The target is a MoaD/ThiS family protein from a Deltaproteobacteria bacterium, and the binder is a nanobody.

Target sequence: MKVLVNFGGLPILFRTLKRKEFEFEFCGCTVRELIDELVSQYGEPFKKAVLDNEGDVDVEIRILHNDTYLMEDRMGTSLEEGDFLAFRGACLG

Starting nanobody, numbered straight along the chain rather than by an antibody scheme: QVQLQESGGGLVQAGGSLRLSCAASGNIDSILRMGWYRQAPGKEREFVAAININGNTHYADSVKGRFTISRDNAKNTVYLQMNSLKPEDTAVYYCASGGGEYWGQGTQVTVSS

Everything below, structures and outcomes alike, comes from computation; none of it has been measured at the bench.

The first mutant carries S30I, I31R and R33G, all in CDR1. It ranks far lower than the starting design in predicted binding. In the template, S30 and I31 only graze the target's E21, while R33 does more: its backbone hydrogen-bonds to E21 and its side chain lies against F84. The model finds no dependable pose for the mutant, so there are no new contacts to read. A likely contributor is R33G, since glycine has no side chain to cover F84, but the three mutations are not separated. The template stays as it was.

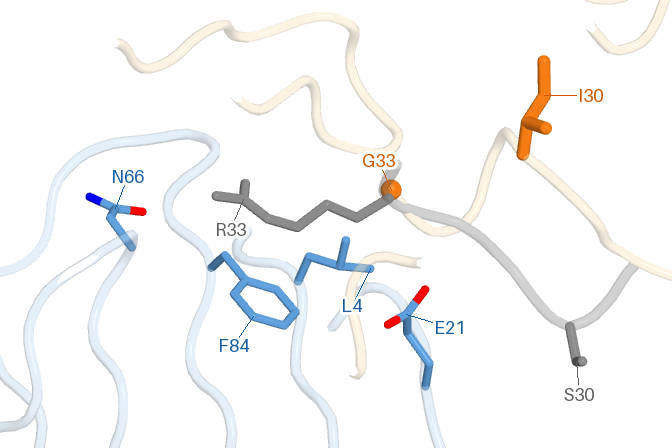
Close-up of R33G and S30I laid onto the earlier design's pose, with the old side chain in gray, the new one in orange and target residues L4, E21, N66 and F84 in blue. Each close-up shows one of several predicted models, with close polar atoms joined by dashes; a bond that most other predictions lack is treated as absent in the text.

Next come R33I in CDR1 with N52D and H58N in CDR2. This mutant also ranks far lower, and the starting design remains the template. There, N52 rests on the target's L4 and its side chain hydrogen-bonds to the backbone of G82, while H58 both touches and hydrogen-bonds to N66. With the mutations, the placement on the target is no longer trustworthy. One plausible factor is charge: R33I removes a positive charge and N52D adds a negative one, on a binder facing a target patch that includes E21, D67, E81 and D83.

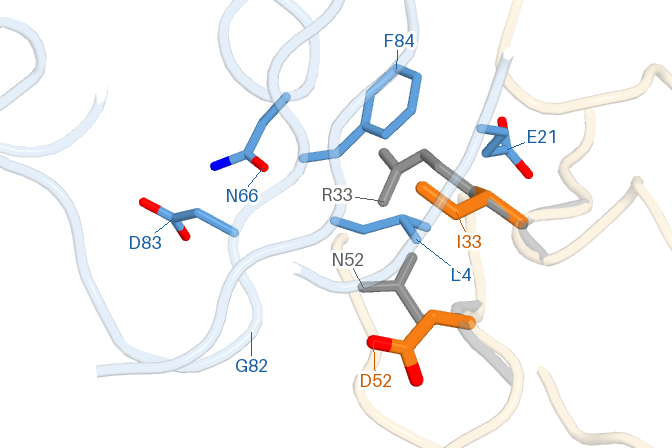
Close-up of R33I and N52D laid onto the earlier design's pose, with target residues L4, E21, N66, G82, D83 and F84.

The third mutant pairs R33E with N52L. Predicted binding is reduced, though not as severely as in the first two mutants, and the template is kept. R33E swaps a positive side chain for a negative one close to E21, so repulsion is a reasonable suspicion. N52L gives up the polar group that reaches G82 in exchange for a greasy one that could suit L4. No reliable pose emerges to show whether either effect really occurs.

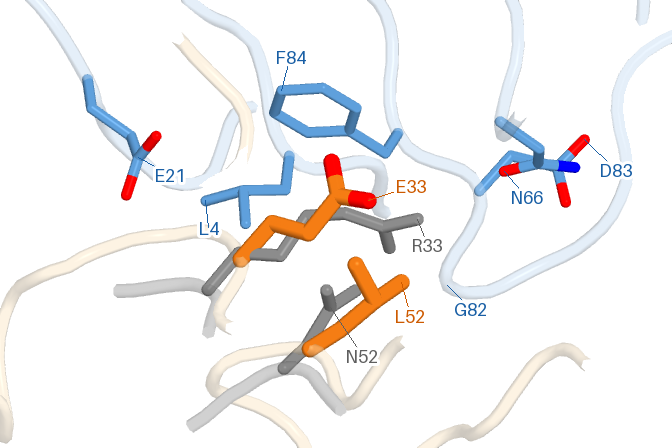
Close-up of R33E and N52L laid onto the earlier design's pose, with target residues L4, E21, N66, G82, D83 and F84.

Now two CDR2 mutations, N54E and N56Y. Predicted binding is improved, and both are carried into the template. N54 hardly meets the target's E23 beforehand, whereas E54 forms a salt bridge with K2 and lies against E23, despite the like charge there. N56 hydrogen-bonds to the backbone of E81 and touches G82; Y56 trades that bond for broader contact with both residues. Elsewhere R33 gains a salt bridge with D67 but loses its backbone bond to E21, Y37 gains a hydrogen bond to D67, and N52 lets go of L4 and G82. The opposite charges of E54 and K2 probably help, but the two mutations arrive together.

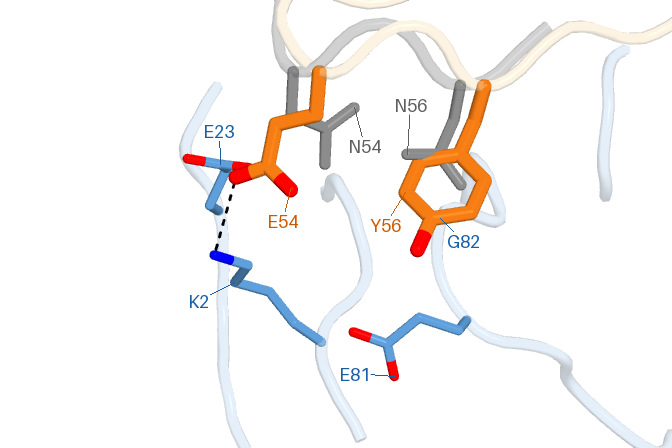
Close-up of N56Y and N54E, with target residues K2, E23, E81 and G82.

N52T in CDR2 and G99A in CDR3 make the next mutant. Predicted binding is essentially unchanged, so the template stays put. T52 now rests on L4, where N52 has only a glancing touch with G82. G99 hydrogen-bonds through its backbone to R88; A99 gives that up and lies against F84 instead. R33 regains its backbone bond to E21, and E101 hydrogen-bonds to N6. Gains and losses may simply offset each other.

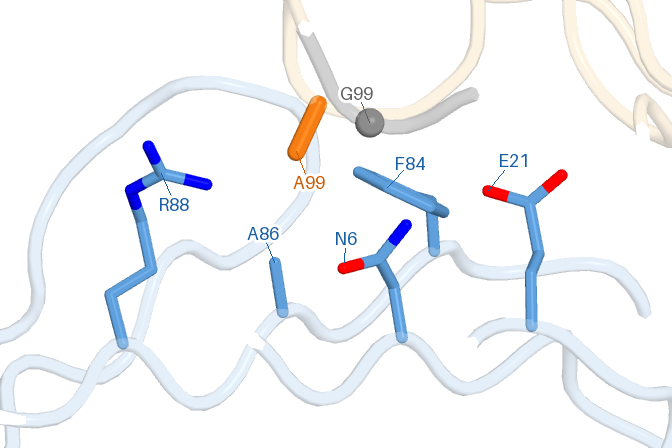
Close-up of G99A, with target residues N6, E21, F84, A86 and R88.

G99A returns, this time with M34L in CDR1. Again the prediction shows no meaningful difference, and neither mutation is kept. Position 34 has no lasting contact with the target before or after, so a small effect from exchanging one greasy side chain for another is unsurprising. A99 loses the backbone bond to R88 and touches N6 here, while R33 recovers its backbone bond to E21.

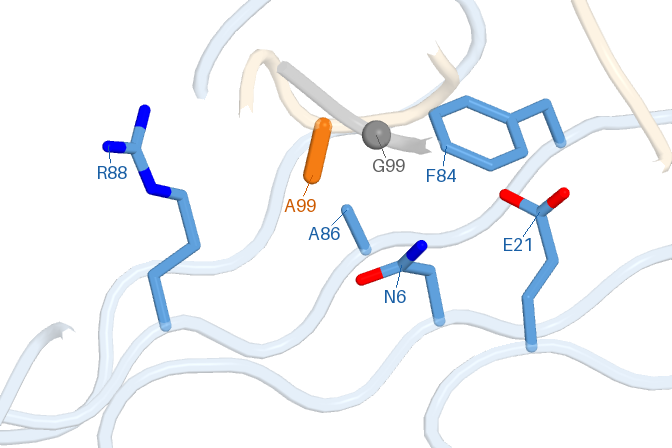
Close-up of G99A, with target residues N6, E21, F84, A86 and R88.

The next mutant combines L32I and R33S in CDR1 with G99L in CDR3. It ranks far lower, and the template holds. In that template L32 nestles against L4, E21 and F22, and R33 touches L4 and F84 while salt-bridging D67. Serine is short and uncharged, so it cannot replace that salt bridge, which may be part of the problem. The modelled placement is unreliable, and the contributions of L32I and G99L cannot be isolated.

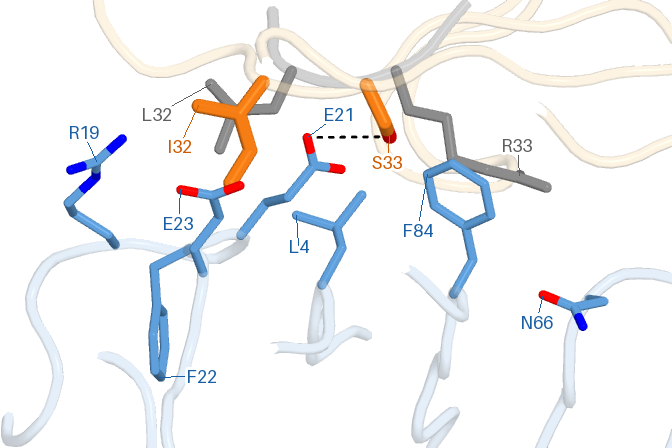
Close-up of L32I and R33S, with target residues L4, R19, E21, F22, E23, N66 and F84.

L32Y in CDR1 and H58R in CDR2 are tried together. Predicted binding is strongly reduced, and both are dropped. L32 sits among L4, E21 and F22, and tyrosine puts a much larger ring there; H58 contacts N66, and arginine is longer and more firmly charged. Either change in size could disturb the fit, but the model gives no solid pose to test the idea.

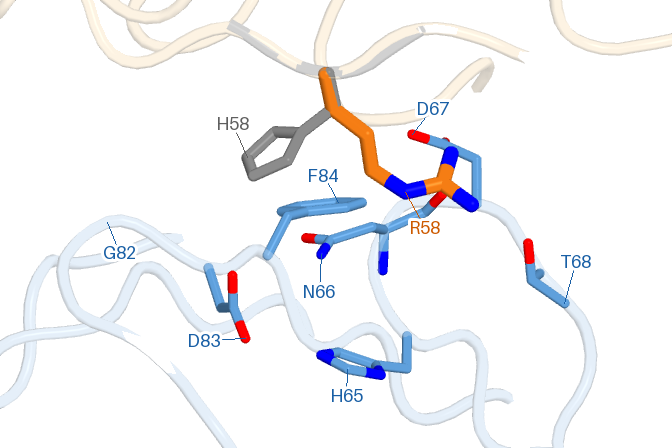
Close-up of H58R laid onto the earlier design's pose, with target residues H65, N66, D67, T68, G82, D83 and F84.

S30V in CDR1 joins G99A and E101D in CDR3. This mutant ranks higher in predicted binding, and all three mutations enter the template. V30 still only brushes the target, at R19 and E21. A99 exchanges the backbone bond to R88 for contact with F84 and R88. E101 salt-bridges K20, whereas the shorter D101 salt-bridges R88 and hydrogen-bonds to N6, though it also sits near the like-charged E21. R33 loses its salt bridge with D67 but bonds through its backbone to E21 and through its side chain to the backbone of N66; Y37 loses its bond to D67. D101 having two favorable partners may matter, but the gain belongs to the trio.

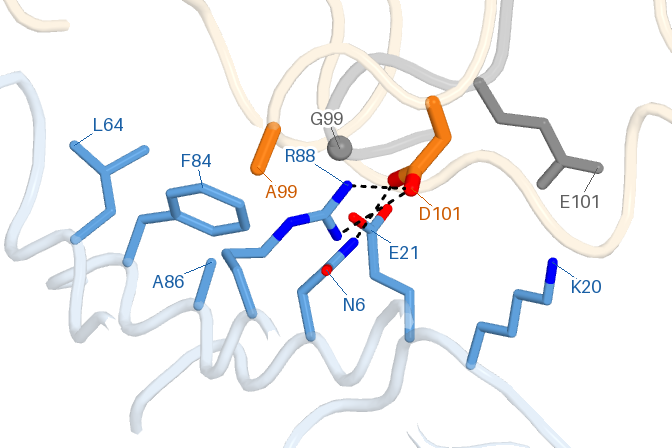
Close-up of G99A and E101D, with target residues N6, K20, E21, L64, F84, A86 and R88.

Y56W in CDR2 is paired with G100E in CDR3. The mutant ranks far lower, and the template is unchanged. W56 touches the same E81 and G82 as Y56 does, and E100 even gains a salt bridge with R88, where G100 has no lasting contact. Meanwhile D101 loses its hydrogen bond to N6, and R33 loses its bond to the backbone of N66. Perhaps a second acid beside D101 upsets the arrangement around R88, but these contacts do not fully explain so large a drop.

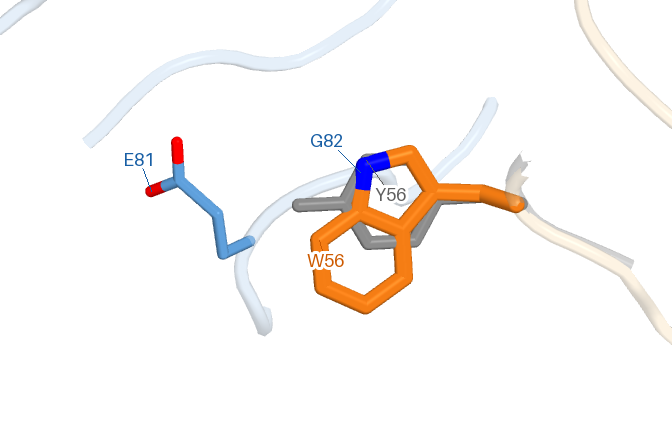
Close-up of Y56W, with target residues E81 and G82.

E54N and Y56N put the starting residues back at both CDR2 positions. Predicted binding is reduced, and the template keeps E54 and Y56. N54 loses the salt bridge with K2 and merely grazes L4 and G82. N56 hydrogen-bonds to the backbone of G82 but no longer lies across E81. N52 picks up contact with L4. The missing charge pair with K2 is a sensible explanation, and the result agrees with the earlier gain, though the pair is still not split.

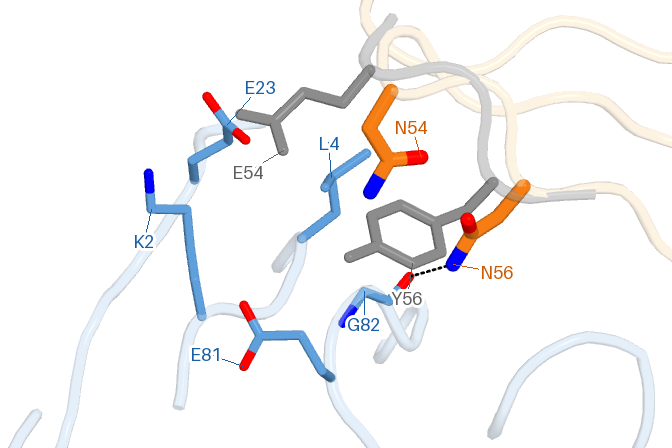
Close-up of Y56N and E54N, with target residues K2, L4, E23, E81 and G82.

D29S in CDR1 comes with D101T in CDR3. The prediction falls a long way, and neither mutation is adopted. D29 hydrogen-bonds to R19 through its backbone, while D101 bonds to N6 and salt-bridges R88. Threonine has no charge, so it cannot keep the salt bridge with R88, a likely part of the loss. The mutant's pose is too uncertain to say more.

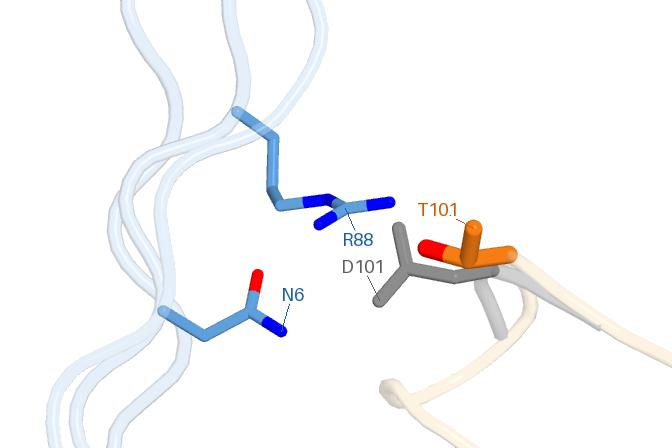
Close-up of D101T laid onto the earlier design's pose, with target residues N6 and R88.

This mutant has R33K in CDR1, plus A99G and G100N in CDR3. It ranks far lower, and the template stands. R33 touches L4 and F84, bonds to E21 through its backbone and reaches the backbone of N66 with its side chain; A99 lies against F84 and R88. Lysine keeps the positive charge but has a different, smaller head group, so charge alone may not be enough at 33. A99G also removes a methyl group, and with no dependable pose the blame cannot be divided.

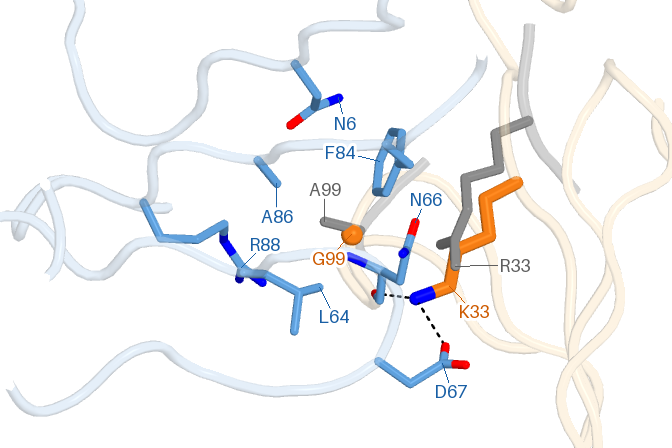
Close-up of R33K and A99G, with target residues N6, L64, N66, D67, F84, A86 and R88.

R33Y in CDR1 and H58R in CDR2 follow. Predicted binding drops sharply, and the template is retained. Tyrosine could still offer a flat ring to L4 and F84, but it lacks arginine's positive charge. At 58, the histidine that touches and hydrogen-bonds to N66 becomes a longer side chain. The model cannot place this mutant convincingly, so both positions remain suspects.

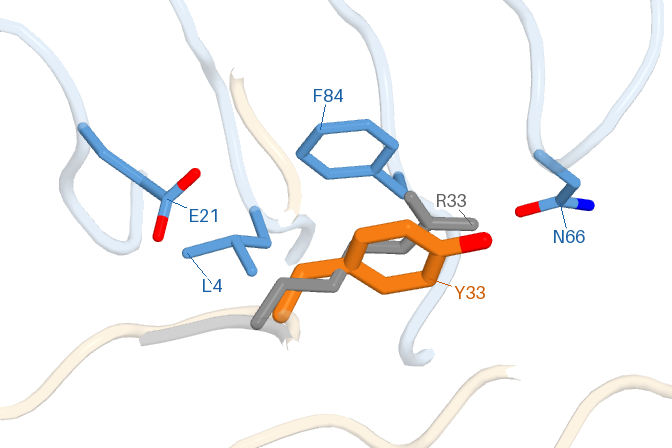
Close-up of R33Y laid onto the earlier design's pose, with target residues L4, E21, N66 and F84.

I31Y and M34L, both in CDR1, come next. Predicted binding is improved, and both join the template. I31 only skims E21, while Y31 lies against both K20 and E21. Position 34 still has no lasting contact. L32 gives up its contact with E21 and F22 but keeps L4 and bonds to E21 through its backbone, and D101 moves out of E21's neighborhood. The larger aromatic side chain at 31 is the likelier source of the gain, although M34L is not tested separately from it here.

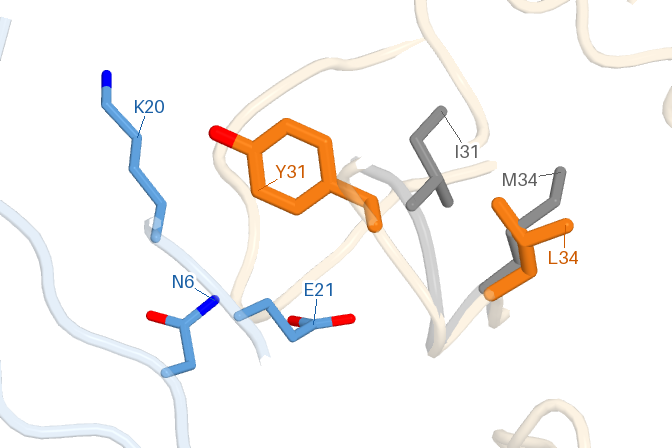
Close-up of I31Y and M34L, with target residues N6, K20 and E21.

V30Y in CDR1, E54D in CDR2 and G98A in CDR3 are combined. The mutant ranks lower, and none of the three is kept. Y30 settles on K20, but Y31 loses both K20 and E21, so one tyrosine may be displacing the other. D54 keeps the salt bridge with K2 yet no longer lies against E23, as might be expected of a shorter acid. A98 gains contact with F84, D29 gains a salt bridge with R19, and R33 loses its bond to the backbone of N66.

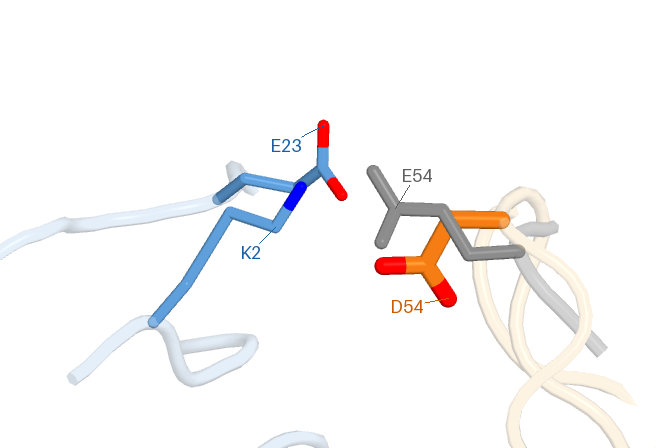
Close-up of E54D, with target residues K2 and E23.

Y31I and L32Y in CDR1 are joined by Y56N in CDR2. Predicted binding is far lower, and the template is untouched. I31 has no lasting contact, where Y31 covers K20 and E21. Y32 touches L4, E21, F22 and E23, more residues than L32 does, but the backbone bond to E21 disappears. N56 keeps G82 and loses E81. Losing two tyrosines' worth of contact surface is a reasonable explanation; extra contacts at 32 evidently do not make up for it.

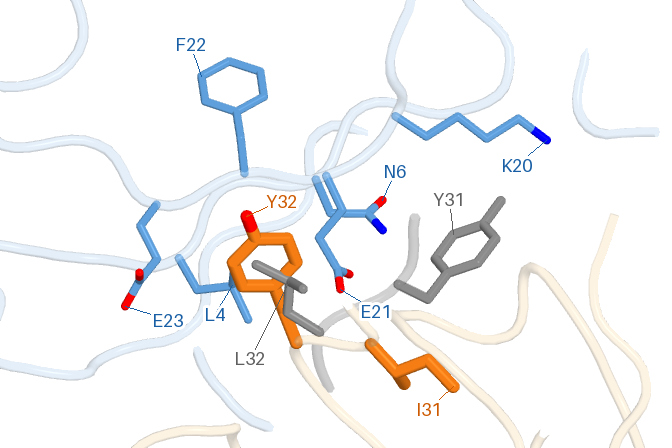
Close-up of L32Y and Y31I, with target residues L4, N6, K20, E21, F22 and E23.

L32F in CDR1 is tried with D101Q in CDR3. This mutant ranks far lower, and the template stays. Phenylalanine is greasy like leucine but bulkier, and may not fit beside L4. Glutamine is polar but uncharged, so the salt bridge from D101 to R88 cannot survive. No trustworthy pose shows which change weighs more.

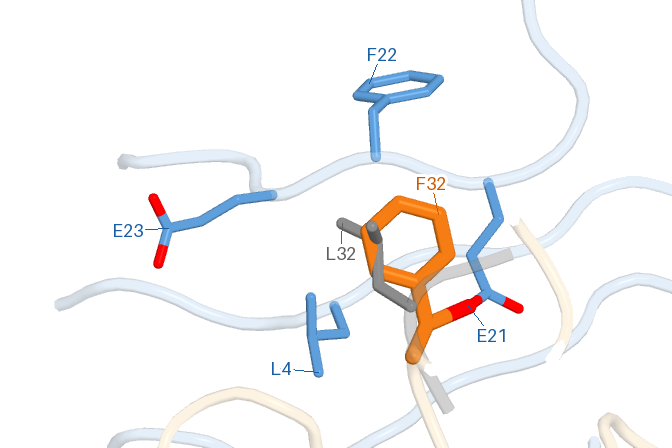
Close-up of L32F laid onto the earlier design's pose, with target residues L4, E21, F22 and E23.

R33Y appears again, now beside E54N in CDR2. Predicted binding is strongly reduced, and neither mutation is carried forward. Y33 does lie against L4 and F84, but the bonds R33 makes to E21 and N66 are gone. N54 hydrogen-bonds to E23 and loses the salt bridge with K2. Y31 comes away from K20 and E21, and H58 switches its hydrogen bond from N66 to D83. Removing charge at both mutated positions probably contributes, since neither replacement can form a salt bridge.

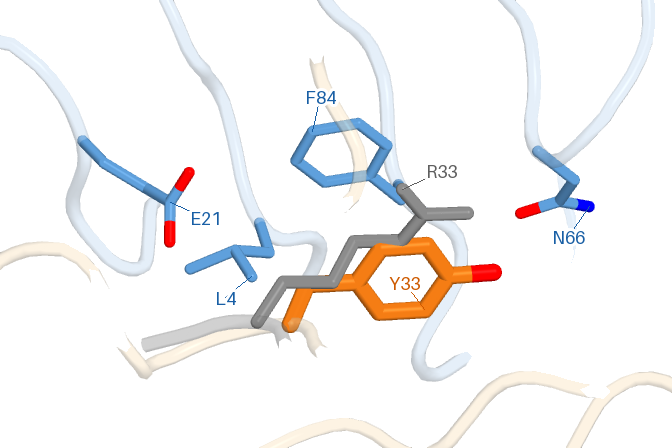
Close-up of R33Y, with target residues L4, E21, N66 and F84.

The best design is therefore the template that came out of the I31Y and M34L mutant. It differs from the start by S30V, I31Y, M34L, N54E, N56Y, G99A and E101D, and it ranks far higher than the start in predicted binding, with moderate confidence in its modelled interface.

Final nanobody: QVQLQESGGGLVQAGGSLRLSCAASGNIDVYLRLGWYRQAPGKEREFVAAINIEGYTHYADSVKGRFTISRDNAKNTVYLQMNSLKPEDTAVYYCASGAGDYWGQGTQVTVSS

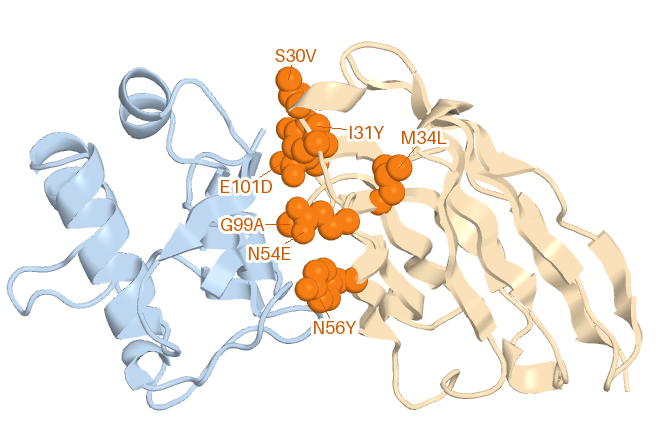
The whole final complex, with the target in pale blue, the binder in pale orange and the side chains that differ from the start as orange spheres.

What the predictions favor is a binder that matches this target's mixed surface of charged residues and small greasy patches. In CDR1, they favor arginine at 33, near E21, N66 and F84: glycine, isoleucine, glutamate, serine, lysine and tyrosine all appear in lower-ranked mutants, though always with other mutations. Leucine at 32, against L4, looks similarly hard to replace, since isoleucine, tyrosine and phenylalanine all coincide with large drops. Tyrosine at 31 suits K20 and E21, but a second tyrosine at 30 seems to crowd it.

In CDR2, the favored pair is glutamate at 54, facing K2, and tyrosine at 56, across E81 and G82. Asparagine at either position appears only in lower-ranked mutants once that pair is in place, and aspartate at 54 or tryptophan at 56 brings no gain in the combinations tried. Histidine at 58, beside N66, is best left alone on present evidence. Position 52 is less clear: threonine is tolerated, while aspartate and leucine accompany losses.

In CDR3, a short acid at 101 is favored, able to pair with R88 and reach N6; the uncharged threonine and glutamine both accompany large drops. Alanine at 99 is neutral in two mutants and part of a gain in another, while leucine there accompanies a large loss. The neighboring glycines at 98 and 100 are sensible to keep. Above all, the predictions advise against counting contacts alone: several mutants gain new ones and still rank lower. Because every mutant combines at least two mutations, single mutations at 31, 33, 54 and 101 would be the most informative next test.